# Reshaping a nanobody's contacts with a YerC/YecD family TrpR-related protein

The target is a YerC/YecD family TrpR-related protein from Pseudomonadota: MLADDLAEAIALLRNAGDARALLADLCTPAEVHSLAERWQVAKLLDAGAMTYREIHDATGVSTTTIVRVARFLRQENNGGYRMLLDRVGGKL

The starting binder is a nanobody, numbered, like the target, sequentially along the chain: QVQLQESGGGLVQPGGSLRLSCAASGSTYRILVMGWYRQPPGKQREWVATIFYSGTTYYADSVKGRFAISRDNAKNTVYLQMNDLKPEDTAVYYCNANVRGRNSWGQGTQVTVSS

Co-folded model of the target and the binder:
């Protein structure tokens, strides 16, 4: 599967510099921006203190995208957001 | 079980400045997102500003250019520098932190802007 082959390649990244370089080559600037926005929204949704409207006003991200991120964070079984949120917010 | 303590509120004339502080204690985890909210008299609580552990910030349109949020990660403390204050900024200001899905709120600090 093409997606599995890409996932194996991503698993070889060593640091943020490698990730930035890969994203710059793989994605248009708009695609990188969209991915970055979804990540910010995931953090804000997990924090749970802002309404969807407030998240929209803060980030400019559409309500449709915010709802989709919320579904993938809270309902879908992929676990990608939860795994990474837990790593970034790890123990002190 | 995160405890939040706000300080720095008070009475100030229009055009003045105040700096709010909020110290968080009791967390065994990094606090990814901290923020300031306010409740004006007779109105619902509204979002003011947010800061991520990384330093990324967001502001409500009504305060952009006048307020600056910052944090000291070593002290788990968030600050709100409020400049060019206006009567409509009068509110109880609340600090918020979320740790692993649990929201914590401070008890609030009163800011009154009046001539």
């Amino acid at each position: 599967m093409l997606a599995d082959d890409l996932a194996e390649a991503i698993a070889l990244l060593r640091n943020a510099g490698d990730a930035r370089a890969l994203l710059a080559d793989l994605c248009t600037p708009a695609e990188v921006h969209s991915l970055a926005e979804r990540w910010q929204v995931a953090k804000l949704l997990d924090a749970g203190a802002m309404t969807y409207r407030e998240i929209h006003d803060a980030t400019g991200v559409s309500t449709t995208t915010i709802v989709r991120v919320a579904r993938f964070l809270r309902q879908e079984n992929n676990g990608g957001y939860r795994m990474l949120l837990d790593r970034v917010g790890g123990k002190l | 079980q995160v405890q939040l303590q706000e300080s720095g509120g008070g009475l100030v004339q229009p055009g003045g400045s105040l700096r709010l502080s909020c110290a968080a204690s009791g967390s065994t985890y990094r606090i990814l997102v901290m923020g300031w909210y306010r409740q004006p008299p007779g109105k619902q609580r509204e979002w003011v500003a947010t800061i991520f552990y990384s330093g990324t910030t967001y502001y409500a349109d009504s305060v952009k250019g006048r307020f600056a949020i910052s944090r000291d990660n070593a002290k788990n403390t968030v600050y709100l520098q409020m400049n060019d204050l206006k009567p409509e900024d009068t509110a109880v200001y609340y600090c918020n932190a979320n740790v692993r899905g649990r929201n914590s709120w401070g008890q609030g600090t009163q800011v009154t802007v009046s001539s």

The structures here, and every effect on binding described, come from a computer model's predictions; none was measured in a laboratory.

## Step 1: Y to H at position 29, F to W at position 52

Together, these two swaps are predicted to be a large loss for binding, so neither is kept. Y29 sits in the nanobody's first binding loop, CDR1, and packs against the target's G90 and K91. F52, in CDR2, lies against the target's Q40, K43 and L44. The model finds no reliable placement for the variant, so its new contacts can't be read. Histidine is a smaller, more polar ring than tyrosine and tryptophan a bulkier one than phenylalanine, and either change might upset the fit. The pair can't say which does.

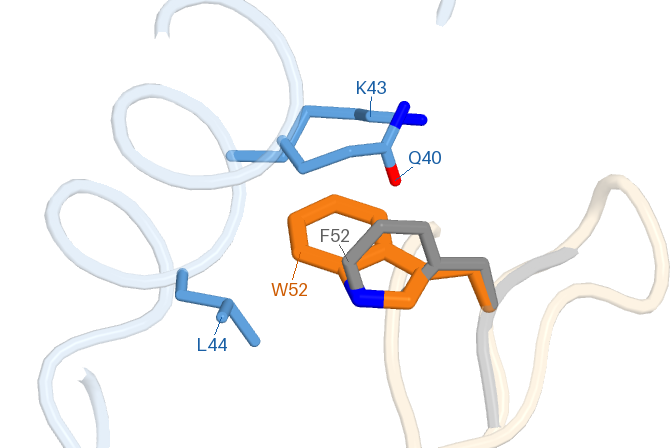
F to W at position 52, laid onto the earlier design's pose near the target's Q40, K43 and L44 (old side chain gray, new one orange, target residues blue). Here and below, any dashes link polar atoms that lie close in one sampled model; some don't hold up in repeat predictions, and the text doesn't count them.

## Step 2: T to Y at position 28

For the nanobody in complex with the target, this swap is predicted to be an affinity-neutral change, and the running best stays as it was. Position 28 is in CDR1, where T28 pairs backbone to backbone with the target's L92. Y28 keeps that hydrogen bond and gains no contact through its large ring. Since the backbone does the work in both versions, it makes sense that the side chain matters little here.

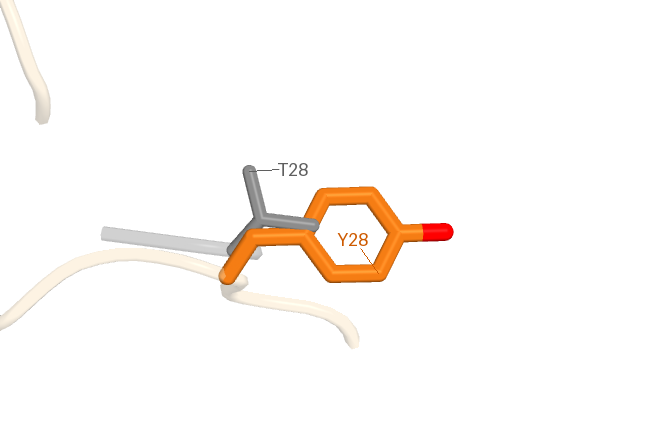
T to Y at position 28, with no target residue close enough to be drawn.

## Step 3: V to R at position 33, T to M at position 50

In the modelled complex, the variant with both swaps binds far less favorably than the running best, and both are dropped. V33, in CDR1, packs on the target's A47, while T50, in CDR2, only grazes L44 and M50. The variant has no dependable pose to compare. Arginine is long and charged where valine was compact and greasy, which probably sits poorly against a small alanine, but the share owed to methionine is unknown.

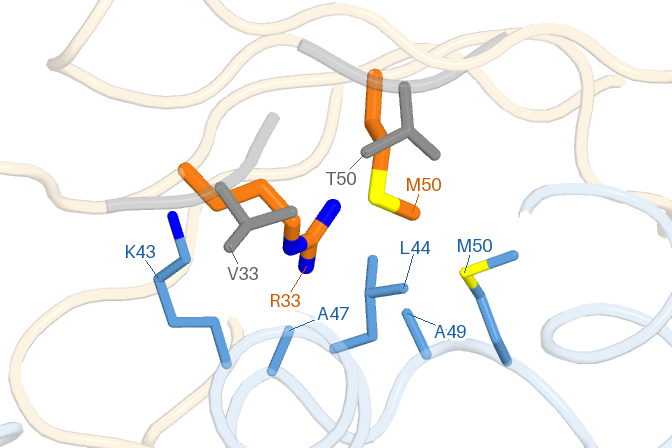
V to R at position 33 and T to M at position 50, near the target's K43, L44, A47, A49 and M50.

## Step 4: L to I at position 32, V to F at position 33

The predicted verdict on this double variant is a badly impaired binder, so the running best is unchanged. Both residues are CDR1 neighbors: L32 packs on the target's V88, and V33 on A47. Again the model can't place the variant with confidence. All four side chains are hydrophobic, so polarity is not the issue. Phenylalanine is much larger than valine, and crowding is a plausible cause, though the isoleucine may contribute too.

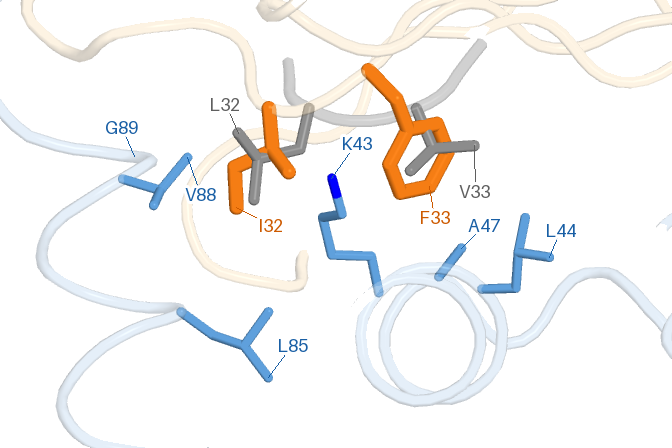
L to I at position 32 and V to F at position 33, near the target's K43, L44, A47, L85, V88 and G89.

## Step 5: L to R at position 32, G to L at position 101

The nanobody bearing these two swaps is predicted to engage the target far less tightly than the running best does. Neither goes forward. L32 packs on the target's V88, and G101, in the CDR3 loop, lightly touches D46. No trustworthy pose emerges for the variant. Putting a positive charge where leucine met valine likely costs hydrophobic contact, yet the added bulk at 101 could be just as much to blame.

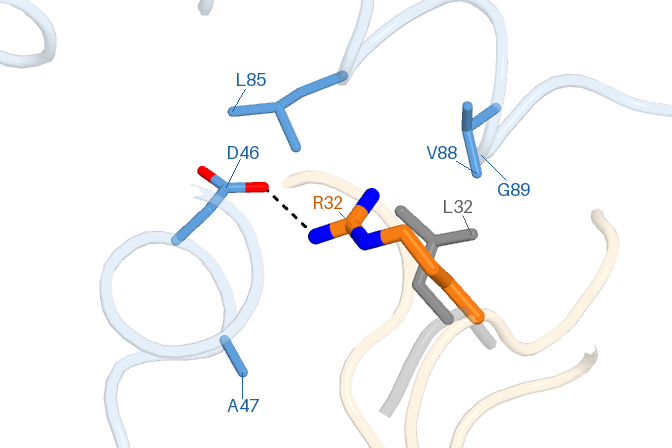
L to R at position 32, near the target's D46, A47, L85, V88 and G89.

## Step 6: T to I at position 28, N to V at position 103

This pair is predicted to be a gain for binding, and both swaps are carried forward. I28 keeps the backbone hydrogen bond to the target's L92 and now also packs on K91. In CDR3, N103 gives up its side-chain hydrogen bond to the backbone of A47, and V103 merely brushes D46, A47 and G48. Elsewhere, T50 and Y58 pick up packing on L44, while Y37 loses a hydrogen bond to the backbone of A49. One reading is that extra hydrophobic surface outweighs the lost polar contacts, but the two swaps' effects can't be separated.

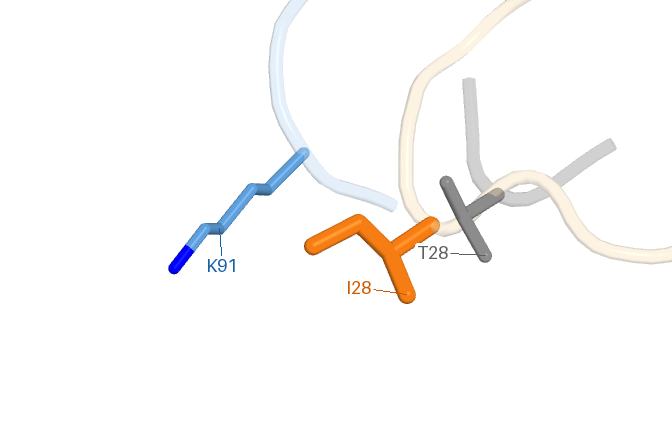
T to I at position 28, near the target's K91.

## Step 7: N to G at position 98

For the nanobody in complex with the target, this swap is predicted to be an affinity-enhancing change, and G98 joins the running best. N98, in CDR3, had made a side-chain hydrogen bond to the backbone of the target's D46 and packed on D46 and A47. G98 has no side chain to do either and barely meets A47. Nearby, Y37 regains its hydrogen bond to the backbone of A49 and F52 its packing on Q40, while T50 and Y58 lose L44. Direct contacts at 98 shrink, so they don't explain the gain; perhaps the site simply favors having less bulk.

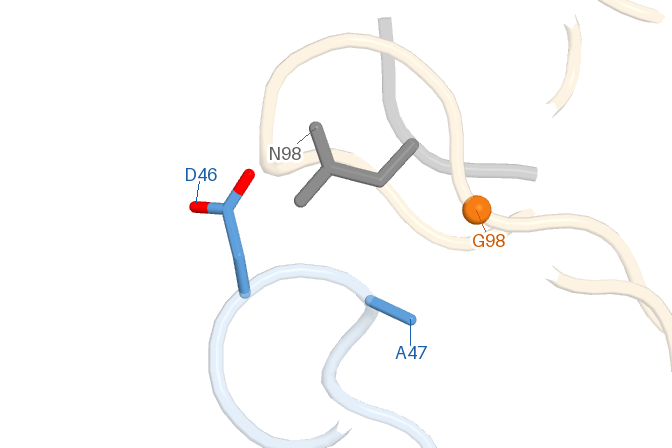
N to G at position 98, near the target's D46 and A47.

## Step 8: G to S at position 98

In the modelled complex, the serine variant binds less favorably than the running best, so glycine stays. S98 packs on the target's A47, which G98 hardly touched, but V33 loses its packing on K43. The added contact brings no predicted benefit. Serine is small, but it is still larger than glycine, which fits the idea that this spot prefers the least bulk.

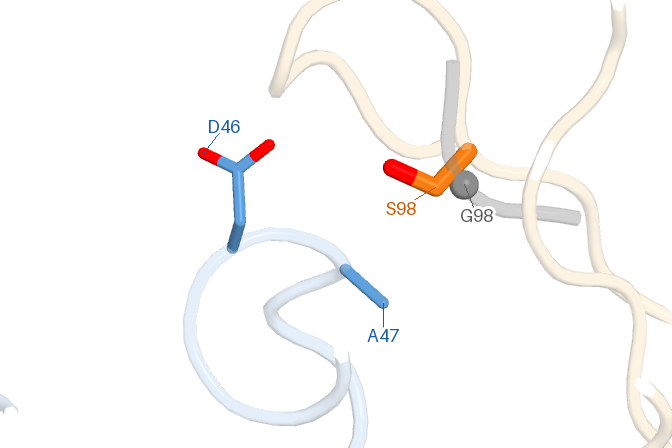
G to S at position 98, near the target's D46 and A47.

## Step 9: V to T at position 33, F to L at position 52

The predicted verdict on this pair is an improved binder, and both swaps are kept. T33 still packs on the target's A47 but leaves K43. L52 still packs on K43 and L44 but drops Q40. Around them, L32 moves from V88 and G89 to K43 and A47, and Y37 gains a hydrogen bond to E54, while Y29 no longer packs on G90. Threonine is close to valine in size, and leucine is a smaller hydrophobic group than phenylalanine, so the changes may relax the fit while keeping its core. Which swap matters more is unresolved.

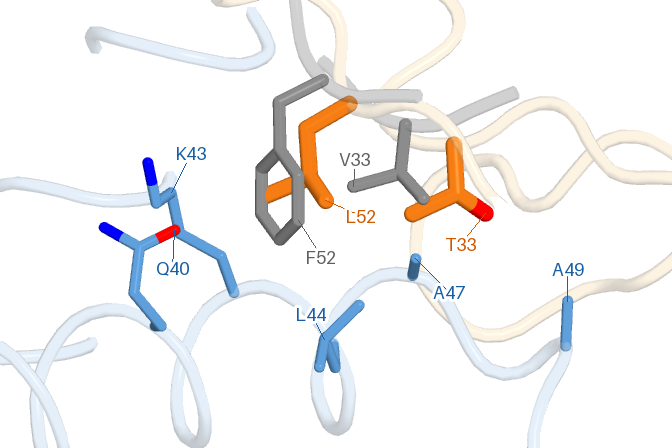
F to L at position 52 and V to T at position 33, near the target's Q40, K43, L44, A47 and A49.

## Step 10: L to Y at position 32

The nanobody with Y32 is predicted to engage the target far less tightly than the running best does, and L32 is retained. Leucine packs on the target's K43 and A47; tyrosine holds K43 but exchanges A47 for V88. Other contacts go as well: R30 with L92, W47 with D57, and L52 with K43. Y58 gains Q40 and L44, apparently not enough to compensate. This swap was made alone, so the loss belongs to it, and tyrosine's larger, more polar side chain is a likely reason.

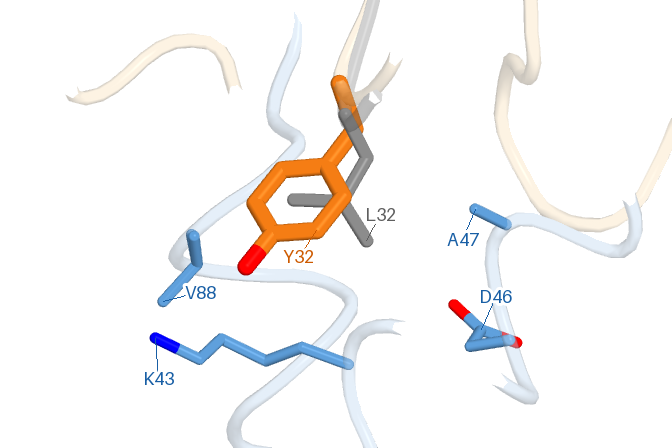
L to Y at position 32, near the target's K43, D46, A47 and V88.

## Step 11: G to Y at position 101

This swap is predicted to be a loss for binding, and G101 stays. In the running best, G101 forms backbone-to-backbone hydrogen bonds with the target's D46 and A47. Y101 keeps the one with D46 but not the one with A47. Its ring packs on D46, L73 and R74, so there is more side-chain contact, not less. The likely cost is that a bulky residue disturbs the close backbone pairing.

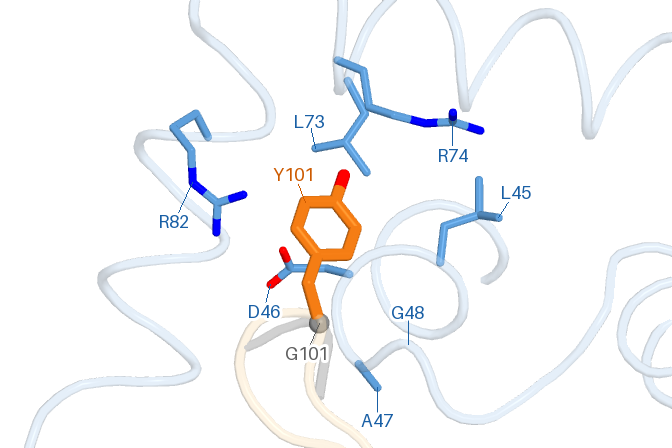
G to Y at position 101, near the target's L45, D46, A47, G48, L73, R74 and R82.

## Step 12: T to P at position 57, Y to L at position 58

For the nanobody in complex with the target, this CDR2 pair is predicted to be an affinity-neutral change, and the running best stands. Residue 57 has no steady contact with the target before or after. Y58 packs on the target's A58 and T59; L58 keeps A58 and trades T59 for L44. One hydrophobic contact seems to stand in for another, which would suit an even result.

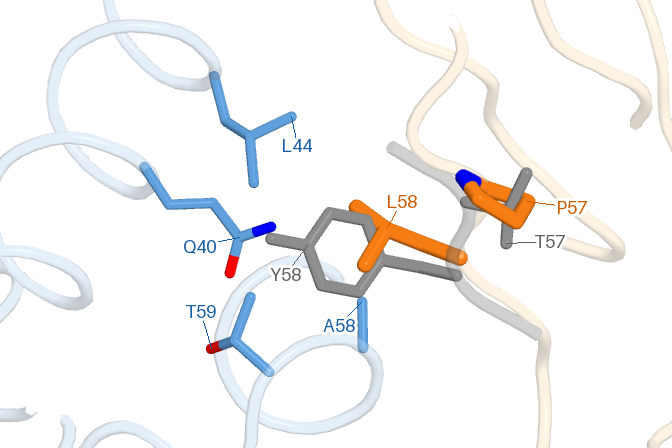
Y to L at position 58 and T to P at position 57, near the target's Q40, L44, A58 and T59.

## Step 13: G to K at position 98

In the modelled complex, the lysine variant binds far less favorably than the running best, so G98 remains. Glycine only skims the target's A47 and A49, and the model offers no reliable pose once lysine replaces it. Lysine is long and positively charged, and its size alone could be too much for a position that already did worse with serine.

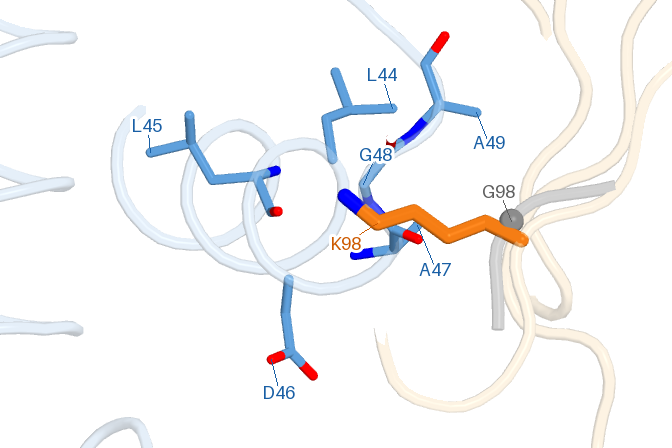
G to K at position 98, laid onto the earlier design's pose near the target's L44, L45, D46, A47, G48 and A49.

## Step 14: Y to N at position 29, T to A at position 50

The predicted verdict on this pair is a severely impaired binder, and neither swap is kept. Y29 packs on the target's K91, while N29 just grazes G90. T50 packs on M50, and A50 scarcely reaches it. The rest of CDR1 loosens too: I28 loses its backbone hydrogen bond to L92, and R30 loses hydrogen bonds to the backbones of V88 and G90. Asparagine lacks tyrosine's broad aromatic ring, a probable part of the loss, although the alanine can't be cleared.

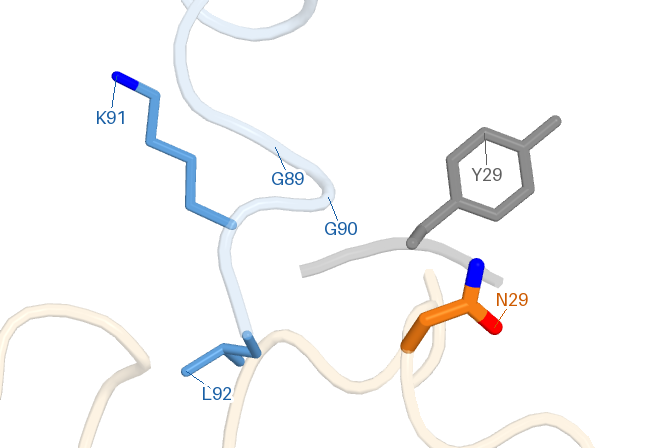
Y to N at position 29, near the target's G89, G90, K91 and L92.

## Step 15: S to T at position 27, Y to L at position 58

The nanobody bearing these swaps is predicted to engage the target less tightly than the running best does, and both are set aside. S27, in CDR1, lightly touches the target's L92; T27 has no steady contact. L58 again exchanges T59 for L44 while holding A58. Farther off, R100 loses its salt bridge with D86, and W47 its packing on D57. Losing that pairing of opposite charges may explain much of the drop, but the contacts don't show which swap causes it.

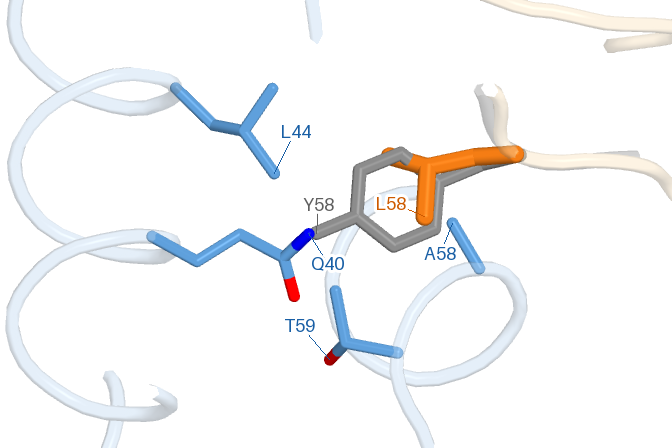
Y to L at position 58, near the target's Q40, L44, A58 and T59.

## Step 16: V to S at position 99

This swap is predicted to be binding-neutral, and V99 stays in place. Both V99 and S99, in CDR3, form a backbone-to-backbone hydrogen bond with the target's A47. R100 ends up near the target's R82, a pairing of like charges, with no clear predicted penalty. As the backbone makes the key contact, a change of side chain would be expected to matter little.

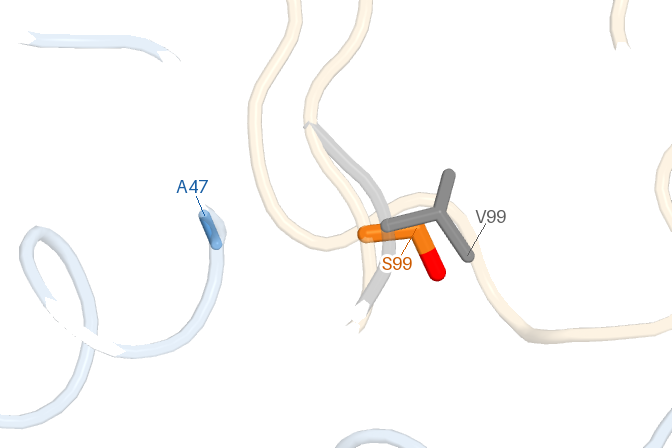
V to S at position 99, near the target's A47.

## The overall best

The overall best is the design reached at step 9, carrying I28, T33, L52, G98 and V103. It is predicted to bind far better than the starting nanobody, and the model is confident of its interface.

The final sequence is: QVQLQESGGGLVQPGGSLRLSCAASGSIYRILTMGWYRQPPGKQREWVATILYSGTTYYADSVKGRFAISRDNAKNTVYLQMNDLKPEDTAVYYCNAGVRGRVSWGQGTQVTVSS

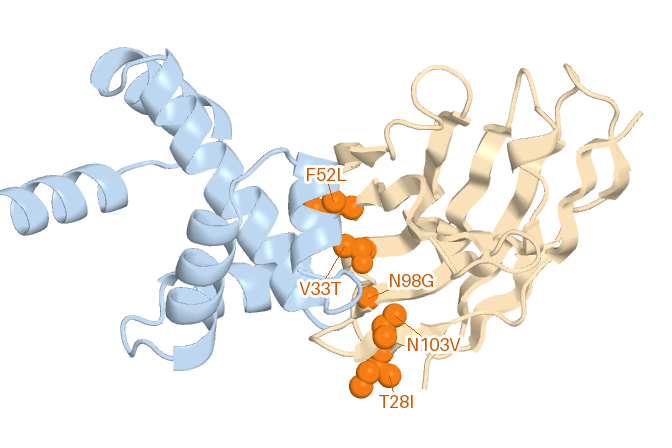
The whole final complex, with the target in pale blue, the binder in pale orange, and the side chains that differ from the start as orange spheres.

## What this target wants from a binder

The predictions favor a compact, mostly hydrophobic center facing the target's K43, L44 and A47. Leucine at 32 is the firmest choice there: tyrosine alone is costly, and isoleucine and arginine appear only in failing pairs. At 33, a small side chain such as threonine or valine looks better than arginine or phenylalanine, and at 52 leucine seems to serve well, though all of these were tested alongside other swaps.

In CDR3, the predictions favor very little bulk. Glycine at 98 does better than asparagine, serine or lysine, even where the larger residue makes more contact. Glycine at 101 is best left to its backbone bonds with D46 and A47. Position 99 also works through its backbone and tolerates valine or serine.

At the edge, an aromatic tyrosine at 29 suits K91, with both replacements falling in losing pairs. Position 28 bonds to L92 through its backbone and takes several side chains, with isoleucine adding contact with K91. Arginine at 100 offers a charge match for D86 that is worth protecting. Y58 can apparently become leucine, but with no predicted benefit.

What to avoid is bulk or charge pushed against A47 and its neighbors, and the assumption that more contact means tighter binding: at 98 and 101, added contacts come with weaker predicted binding.